The target is a TPR repeat-containing serine/threonine protein kinase from Hallella multisaccharivorax DSM 17128, possibly just one domain of it. The site is mostly helical and mixes hydrophobic side chains with polar ones. The binder is a nanobody, and numbering runs sequentially along each chain.

Target sequence: MSDNAKDIMKKALDLLNNNQLEEARPLLEEYIKLCPEESEGWRLAAQVDLNSFHDVDKAYDELIEALRL

Starting nanobody: QVQLQESGGGLVQTGGSLRLSCKASGRTFGILLSAWSRQAPGKQREFVASIRSSNGKPYYSGSVKGRFTVSRDNAKETVYLQMNDLKPEDSAVYYCAAFVREPLGGVLVINDYWGRGTQVTVSS

Co-folded model of the target and the binder:
Amino acid sequence: MSDNAKDIMKKALDLLNNNQLEEARPLLEEYIKLCPEESEGWRLAAQVDLNSFHDVDKAYDELIEALRL
Amino acid sequence: QVQLQESGGGLVQTGGSLRLSCKASGRTFGILLSAWSRQAPGKQREFVASIRSSNGKPYYSGSVKGRFTVSRDNAKETVYLQMNDLKPEDSAVYYCAAFVREPLGGVLVINDYWGRGTQVTVSS
């Protein structure tokens, strides 16, 4: 995992810990582009999409992808 | 939190059927998605099927679609995997999994929980 991807995830986790879902979403979307084989990114993206009531079907697709990895 | 216990594994002949169960206990009200995965010796874990708790919508891997059916009994907190037309390549340890939404320090997180697995062996 690149240092850039680690920094993105660290920022995303900080935002999630402060319940800043809308700010975390683009970081998590970038993370899964960089590290599509890491299940953690998909699980956290689903967390944001479900907790913000943003595109419930997308959130379940993200959980399924986390299970596939 | 949540504990998952698989049952129903065993030895079956090619073309046969078997039904697996996954009983959930603990704080089960947060379960969002339940799933079955499997792992044969020396192979990577493979997704098999999932089911949404909210509406019962299933999803299947291509390798099992048409042969396996996932279902849920809400009253029993139990998820099932009906396996028909079994083949030797279906032999594996089958794991039950669940994604659970639960609170952590004032935020809602999604955690995954896994059972210990149940062995399915399909003989020729």
């Amino acid at each position: 995992m690149s240092d850039n991807a680690k920094d993105i995830m660290k920022k995303a986790l900080d935002l999630l810990n402060n319940n800043q879902l809308e700010e975390a979403r683009p970081l998590l979307e970038e993370y899964i582009k960089l590290c599509p084989e890491e299940s953690e990114g998909w699980r956290l993206a689903a967390q944001v999409d479900l907790n913000s009531f943003h595109d419930v079907d997308k959130a379940y697709d993200e959980l399924i992808e986390a299970l596939r990895l | 939190q949540v504990q998952l216990q698989e049952s129903g594994g065993g030895l079956v002949q090619t073309g046969g059927s078997l039904r697996l169960s996954c009983k959930a206990s603990g704080r089960t009200f947060g379960i969002l998605l339940s799933a079955w995965s499997r792992q044969a010796p020396g192979k990577q874990r493979e997704f098999v099927a999932s089911i949404r708790s909210s509406n019962g919508k299933p999803y299947y891997s291509g390798s099992v679609k048409g042969r396996f059916t996932v279902s849920r009994d809400n009253a029993k907190e139990t998820v099932y995997l009906q396996m028909n037309d079994l083949k030797p390549e279906d032999s594996a340890v089958y794991y039950c999994a669940a994604f659970v939404r639960e609170p952590l320090g004032g935020v809602l997180v999604i955690n995954d929980y896994w059972g210990r697995g149940t062995q399915v062996t399909v003989s020729s």

At the start, the nanobody's CDR1 and CDR2 loops and its framework cover target Tyr60, Leu63, Ile64 and Leu67, while CDR3 reaches target Arg43, Gln47 and Asn51. All structures and changes in binding are computed predictions, unconfirmed by measurement. Every substitution is in the nanobody and is made on the best design so far.

## Mutant 1

In CDR1, Leu33 rests against target Tyr60 and Leu63, and Ala35 against target Leu67. What do Leu33→Phe and Ala35→Leu do?

They are predicted to destabilize the complex greatly, and no reliable binding arrangement emerges. Both add bulk, which may crowd the target helix.

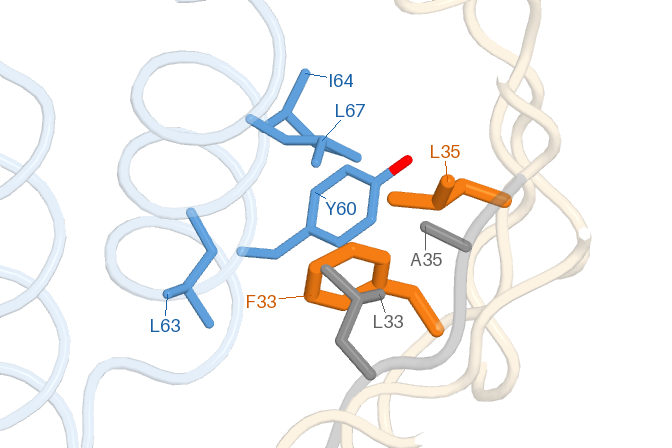
Leu33→Phe and Ala35→Leu near target Tyr60 and Leu67, with old side chains gray, new ones orange and target residues blue. Each close-up shows one of several predicted models, with close polar atoms joined by dashes; the discussion ignores those that don't recur across predictions.

## Mutant 2

Tyr59 in CDR2 touches target Ile64, while the backbone of Ile110 in CDR3 hydrogen-bonds to target Arg43 and Gln47. How do Tyr59→Asp and Ile110→Val fare?

The mutant scores far below the start and cannot be placed with confidence. Putting a charge beside a hydrophobic isoleucine is a plausible cost.

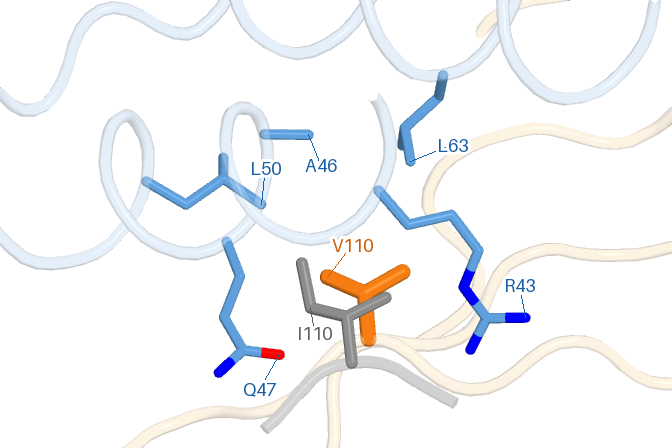
Ile110→Val near target Arg43 and Gln47.

## Mutant 3

The backbone of Leu32 in CDR1 bonds to target Tyr60. In CDR3, Phe99 contacts target Arg43, Leu63 and Leu67, and Val109 meets target Gln47. What follows from Leu32→Ile, Phe99→Leu and Val109→Trp?

The trio is predicted to stabilize the complex and is carried forward. Trp109 spans target Leu16, Asn17, Leu44 and Gln47, Ile32 adds target Leu63, and Leu99 gives up target Arg43. Nearby, the Gly106 backbone gains a hydrogen bond to target Asn19. The broad tryptophan ring probably helps by burying more surface, though its share is not isolated.

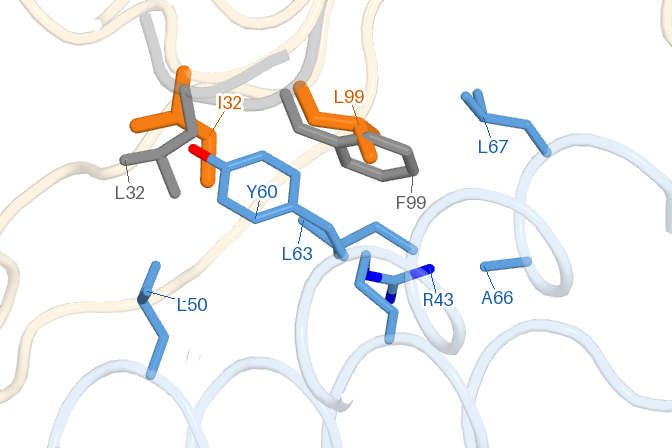
Phe99→Leu and Leu32→Ile near target Tyr60, Leu63 and Leu67.

## Mutant 4

Ser50 in CDR2 grazes target Ile64, and Arg101 in CDR3 lies against target Leu50 and hydrogen-bonds to Asn51. What happens with Ser50→Arg and Arg101→Ile?

Strong destabilization is predicted, with no dependable pose. Arginine may not fit at position 50, and isoleucine cannot form a side-chain hydrogen bond.

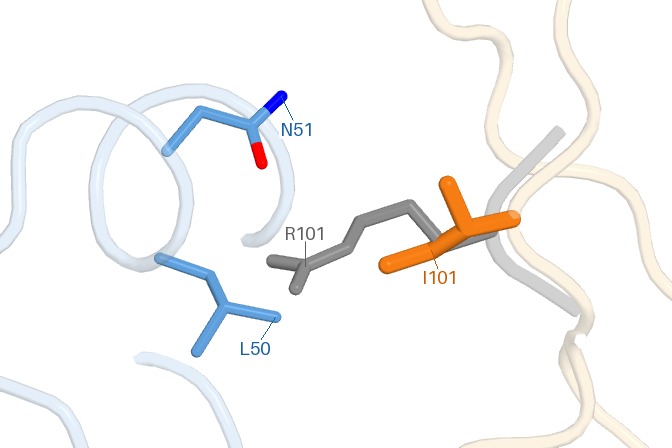
Arg101→Ile, laid onto the earlier design's pose, near target Leu50 and Asn51.

## Mutant 5

Arg52 in CDR2 forms a salt bridge with target Asp57 and leans on Tyr60, while Leu99 touches target Leu63 and Leu67. How do Arg52→Lys and Leu99→Tyr compare?

They score below the best design so far. Lys52 keeps its contact with target Tyr60 but loses the salt bridge, perhaps for lack of reach. Tyr99 adds target Arg43, yet framework Arg45 loses its hydrogen bonds to the target backbone, which may also contribute.

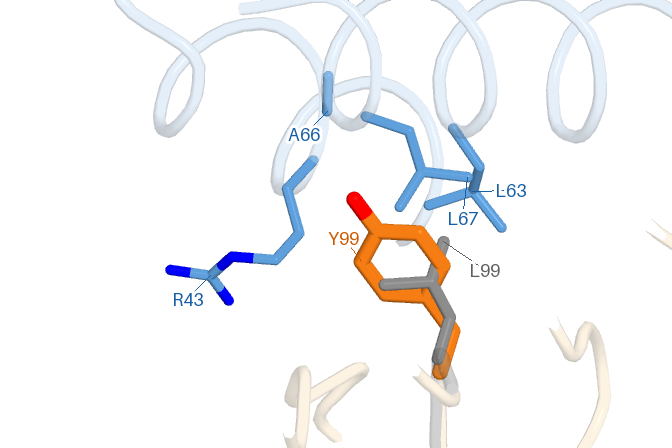
Leu99→Tyr near target Arg43, Leu63 and Leu67.

## Mutant 6

Leu33 touches target Tyr60, and the backbone of Leu108 in CDR3 bonds to target Gln47 and Asn51. What comes of Leu33→Arg and Leu108→Tyr?

The pair scores far below the best design so far, and its placement is uncertain. Arginine may be poorly suited to the hydrophobic surface facing position 33.

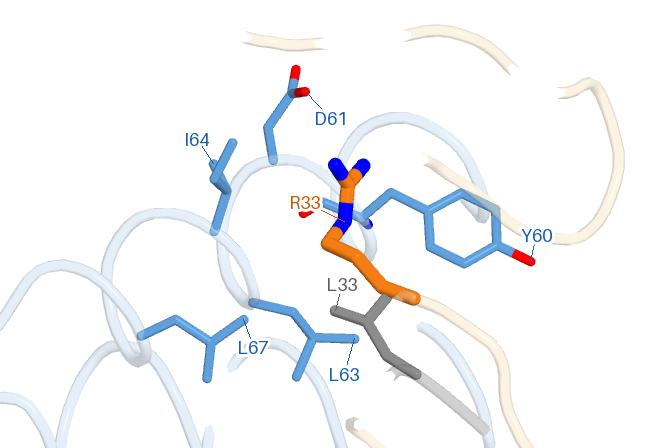
Leu33→Arg near target Tyr60, Leu63 and Ile64.

## Mutant 7

Arg52 pairs with target Asp57, Leu99 meets target Leu63 and Leu67, and Val107 in CDR3 touches target Asn17. What do Arg52→Thr, Leu99→Asp and Val107→Thr do?

They are predicted to destabilize the complex severely, leaving no trustworthy pose. Removing a salt bridge and setting a carboxylate against leucines are both likely penalties.

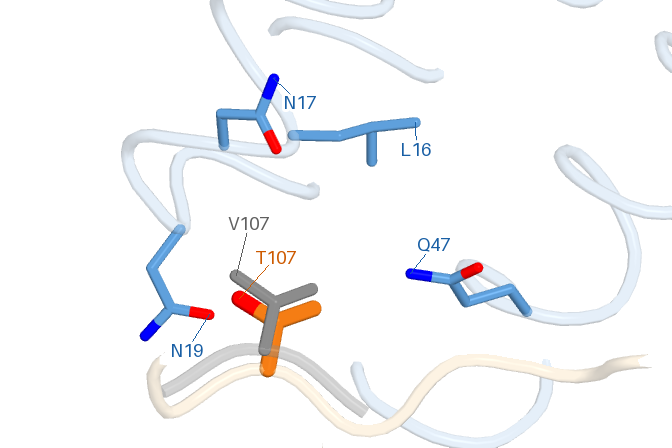
Val107→Thr near target Asn17 and Asn19.

## Mutant 8

Leu33 and Arg52 both contact target Tyr60, Arg52 also pairs with target Asp57, and Ala35 now only brushes target Leu67. How do Leu33→Arg, Ala35→Ser and Arg52→Tyr fare?

The mutant scores far below the best design so far and docks unreliably. Tyrosine cannot supply the salt bridge, and an arginine at position 33 apparently does not compensate.

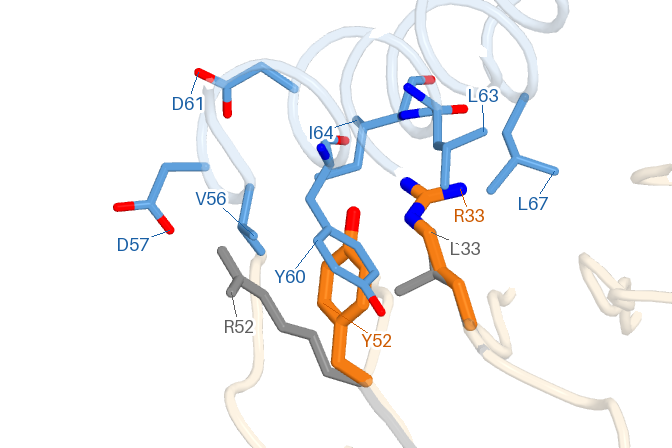
Arg52→Tyr and Leu33→Arg, laid onto the earlier design's pose, near target Asp57 and Tyr60.

## Mutant 9

Val107 touches target Asn17, and Trp109 covers target Leu16, Asn17, Leu44 and Gln47. What follows from Val107→Leu and Trp109→Arg?

A large destabilization is predicted. Arg109 forms a salt bridge with target Glu40, but the ring's packing disappears, as do backbone hydrogen bonds to target Asn19 and Asn51. Leu107 hardly reaches target Asn17. The new charge pair seems a poor trade for these losses.

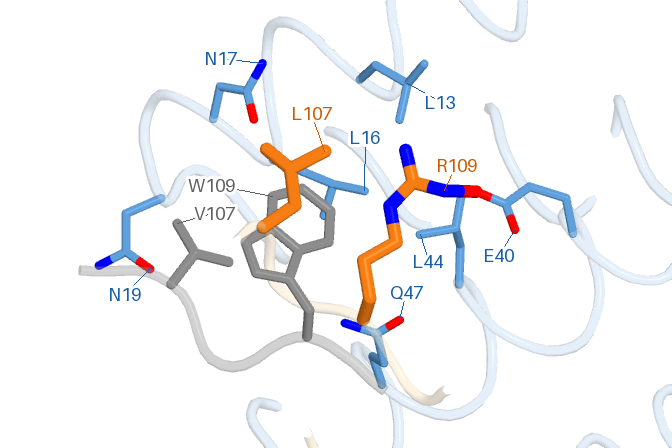
Trp109→Arg and Val107→Leu near target Asn17, Glu40 and Leu44.

## Mutant 10

Leu33 sits against target Tyr60, which Ser54 in CDR2 only skims. What happens with Leu33→Arg and Ser54→Met?

This mutant scores far below the best design so far, without a clear pose. Arg33 recurs in poorly scoring mutants, which casts suspicion on it, although other substitutions always accompany it.

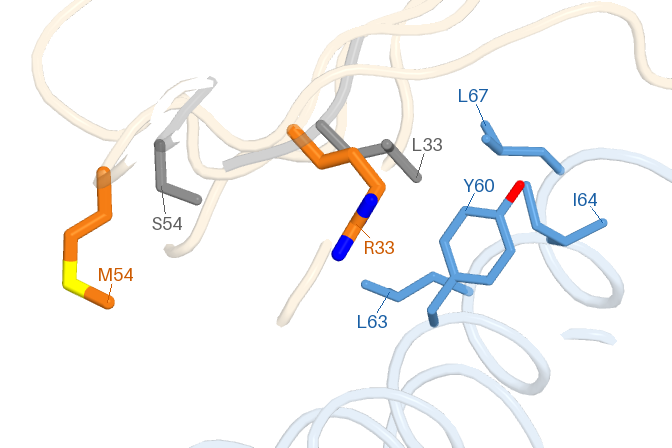
Leu33→Arg and Ser54→Met near target Tyr60 and Ile64.

## Mutant 11

Arg101 contacts target Leu50 and Asn51, Val107 touches target Asn17, and Asn111 in CDR3 grazes target Arg43. What comes of Arg101→Phe, Val107→His and Asn111→Tyr?

Together they are predicted to destabilize the complex greatly. Phe101 keeps target Leu50 but loses the bond to Asn51, and Tyr111 finds no steady partner. His107 hydrogen-bonds to target Asn19, while Gly106 stops doing so. The lost bonds may outweigh the new one.

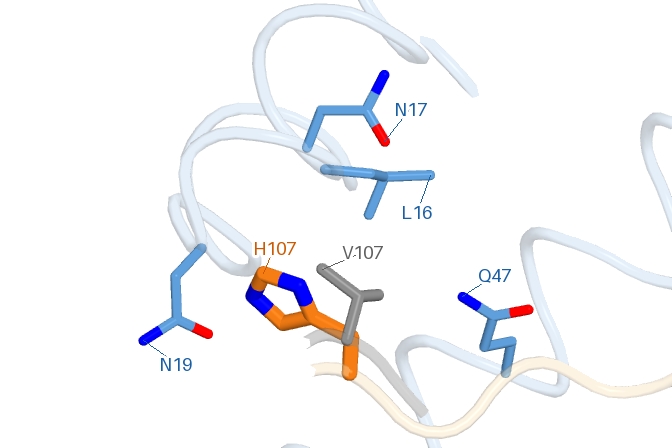
Val107→His near target Asn17 and Asn19.

## Mutant 12

Leu99 lies against target Leu63 and Leu67, and Asn111 just reaches target Arg43. How do Leu99→Val and Asn111→Tyr fare?

They score above the best design so far, and both are carried forward. Val99 retains both leucine contacts, Tyr111 still only grazes target Arg43, and Leu33 regains target Leu63 as Ile110 loses it. A smaller residue at 99 may let the surfaces settle, but the contacts offer no clear explanation.

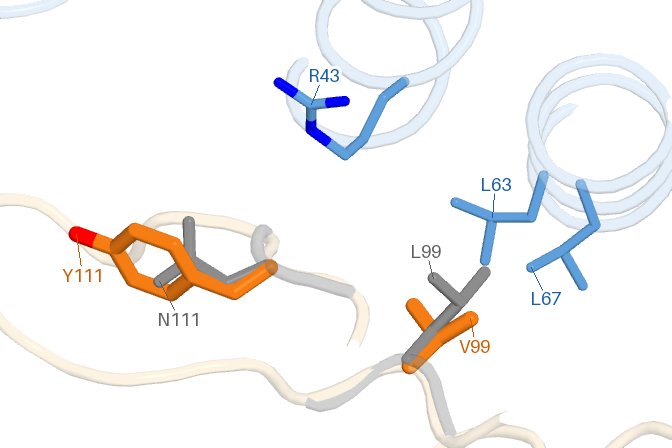
Leu99→Val and Asn111→Tyr near target Arg43, Leu63 and Leu67.

## Mutant 13

Hydrogen bonds link Ile32 to target Tyr60, Arg101 to target Asn51, and Ile110 to target Arg43 and Gln47. What do Ile32→Leu, Arg101→Gln and Ile110→Val do?

They are predicted to destabilize the complex. All three positions keep their contacts, so these do not explain the result.

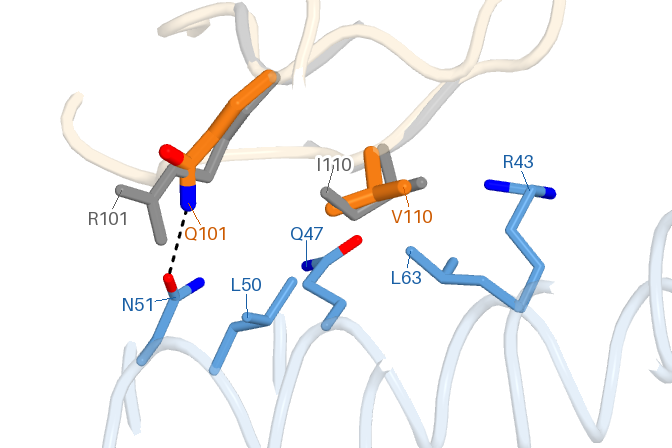
Ile110→Val and Arg101→Gln near target Arg43, Gln47 and Asn51.

## Mutant 14

Ile32 bonds to target Tyr60, Leu33 touches target Tyr60 and Leu63, and Ile110 holds target Arg43 and Gln47. What follows from Ile32→Phe, Leu33→Arg and Ile110→Leu?

The result scores far below the best design so far, with no convincing placement. Arg33 is again a suspect, though the altered shapes at 32 and 110 could also matter.

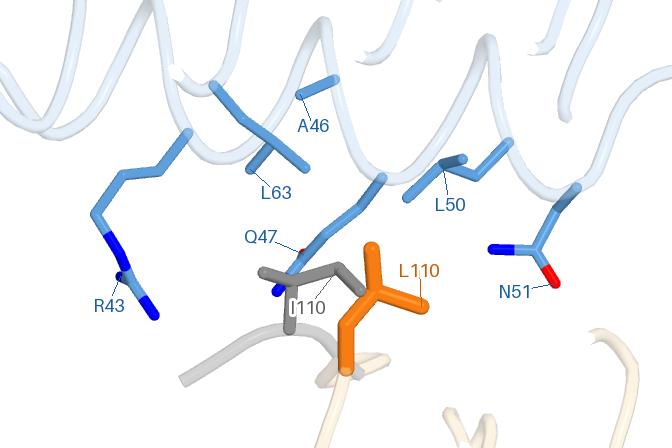
Ile110→Leu near target Arg43, Gln47 and Leu50.

## Mutant 15

Val107 meets target Asn17, and Trp109 now covers target Leu13, Leu16, Asn17, Leu44 and Gln47. What happens with Val107→Thr and Trp109→Val?

The predicted effect is strongly destabilizing. Val109 reaches only target Gln47, Thr107 skims target Asn19, and CDR3 loses hydrogen bonds to target Asn19, Gln47 and Asn51. This suggests that tryptophan also steadies the surrounding loop.

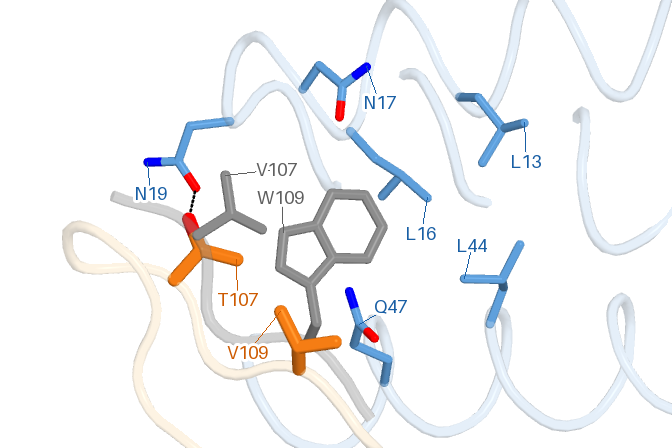
Trp109→Val and Val107→Thr near target Leu16, Asn17 and Gln47.

## Mutant 16

Arg101 bonds to target Asn51, and Trp109 lies over the patch around target Leu16 and Leu44. How do Arg101→Val and Trp109→His compare?

They score far below the best design so far, and the pose is unresolved. Valine cannot make the side-chain bond, and histidine is probably too small and polar for the patch.

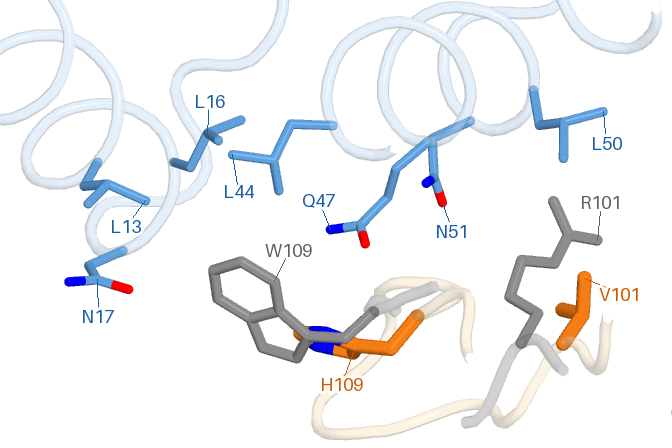
Trp109→His and Arg101→Val near target Leu16, Leu44 and Asn51.

## Mutant 17

Ala35 brushes target Leu67, Tyr59 touches target Ile64, and the backbone of Gly106 in CDR3 bonds to target Asn19. What comes of Ala35→Glu, Tyr59→Phe and Gly106→Ser?

Severe destabilization is predicted, with no reliable arrangement. Glutamate brings charge near a leucine, and serine may restrict a loop shape that glycine allows.

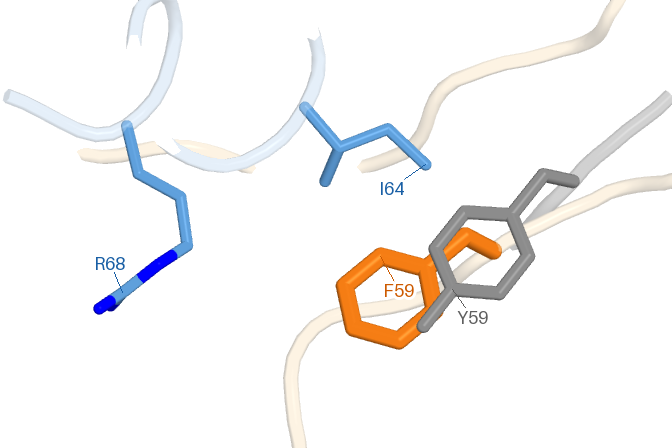
Tyr59→Phe near target Ile64 and Arg68.

## Mutant 18

Leu33 contacts target Tyr60 and Leu63, Val107 meets target Asn17, and Trp109 covers the patch around target Leu16. What do Leu33→Tyr, Val107→Gln and Trp109→His do?

The mutant scores far below the best design so far and cannot be positioned confidently. Crowding at 33 and reduced packing at 109 are plausible causes.

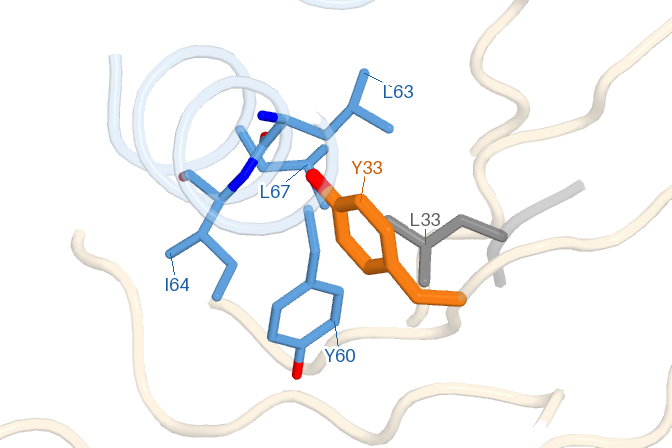
Leu33→Tyr near target Tyr60 and Leu63.

## The resulting design

Mutant 12 is the best overall, carrying Leu32→Ile, Phe99→Val, Val109→Trp and Asn111→Tyr. It scores above the start, and its interface is predicted with moderate confidence.

Final nanobody: QVQLQESGGGLVQTGGSLRLSCKASGRTFGIILSAWSRQAPGKQREFVASIRSSNGKPYYSGSVKGRFTVSRDNAKETVYLQMNDLKPEDSAVYYCAAVVREPLGGVLWIYDYWGRGTQVTVSS

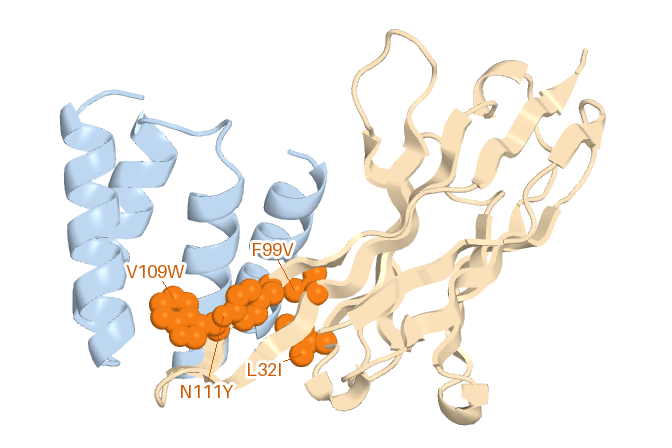
The final complex, with the target pale blue, the binder pale orange and side chains that differ from the start as orange spheres.

## What this target wants

Because substitutions always come in groups here, preferences at single positions are inferences. In CDR3, the predictions favor tryptophan at 109 over target Leu13, Leu16 and Leu44, and a compact aliphatic residue at 99 against target Leu63 and Leu67. They also favor keeping Arg101, Gly106, Leu108 and Ile110, which hydrogen-bond, mostly through the backbone, to the target's Asn19, Arg43, Gln47 and Asn51.

Elsewhere, they favor leucine at 33 against target Tyr60 and Leu63, arginine at 52 for target Asp57, and tyrosine at 59 on target Ile64. Framework Arg45, Phe47 and Trp114 complete the modelled interface around target Leu67 and Arg68. The predictions argue against charge facing the hydrophobic helix at binder positions 33, 35, 50, 59 or 99, extra bulk at 33 or 35, and smaller or charged replacements for Trp109.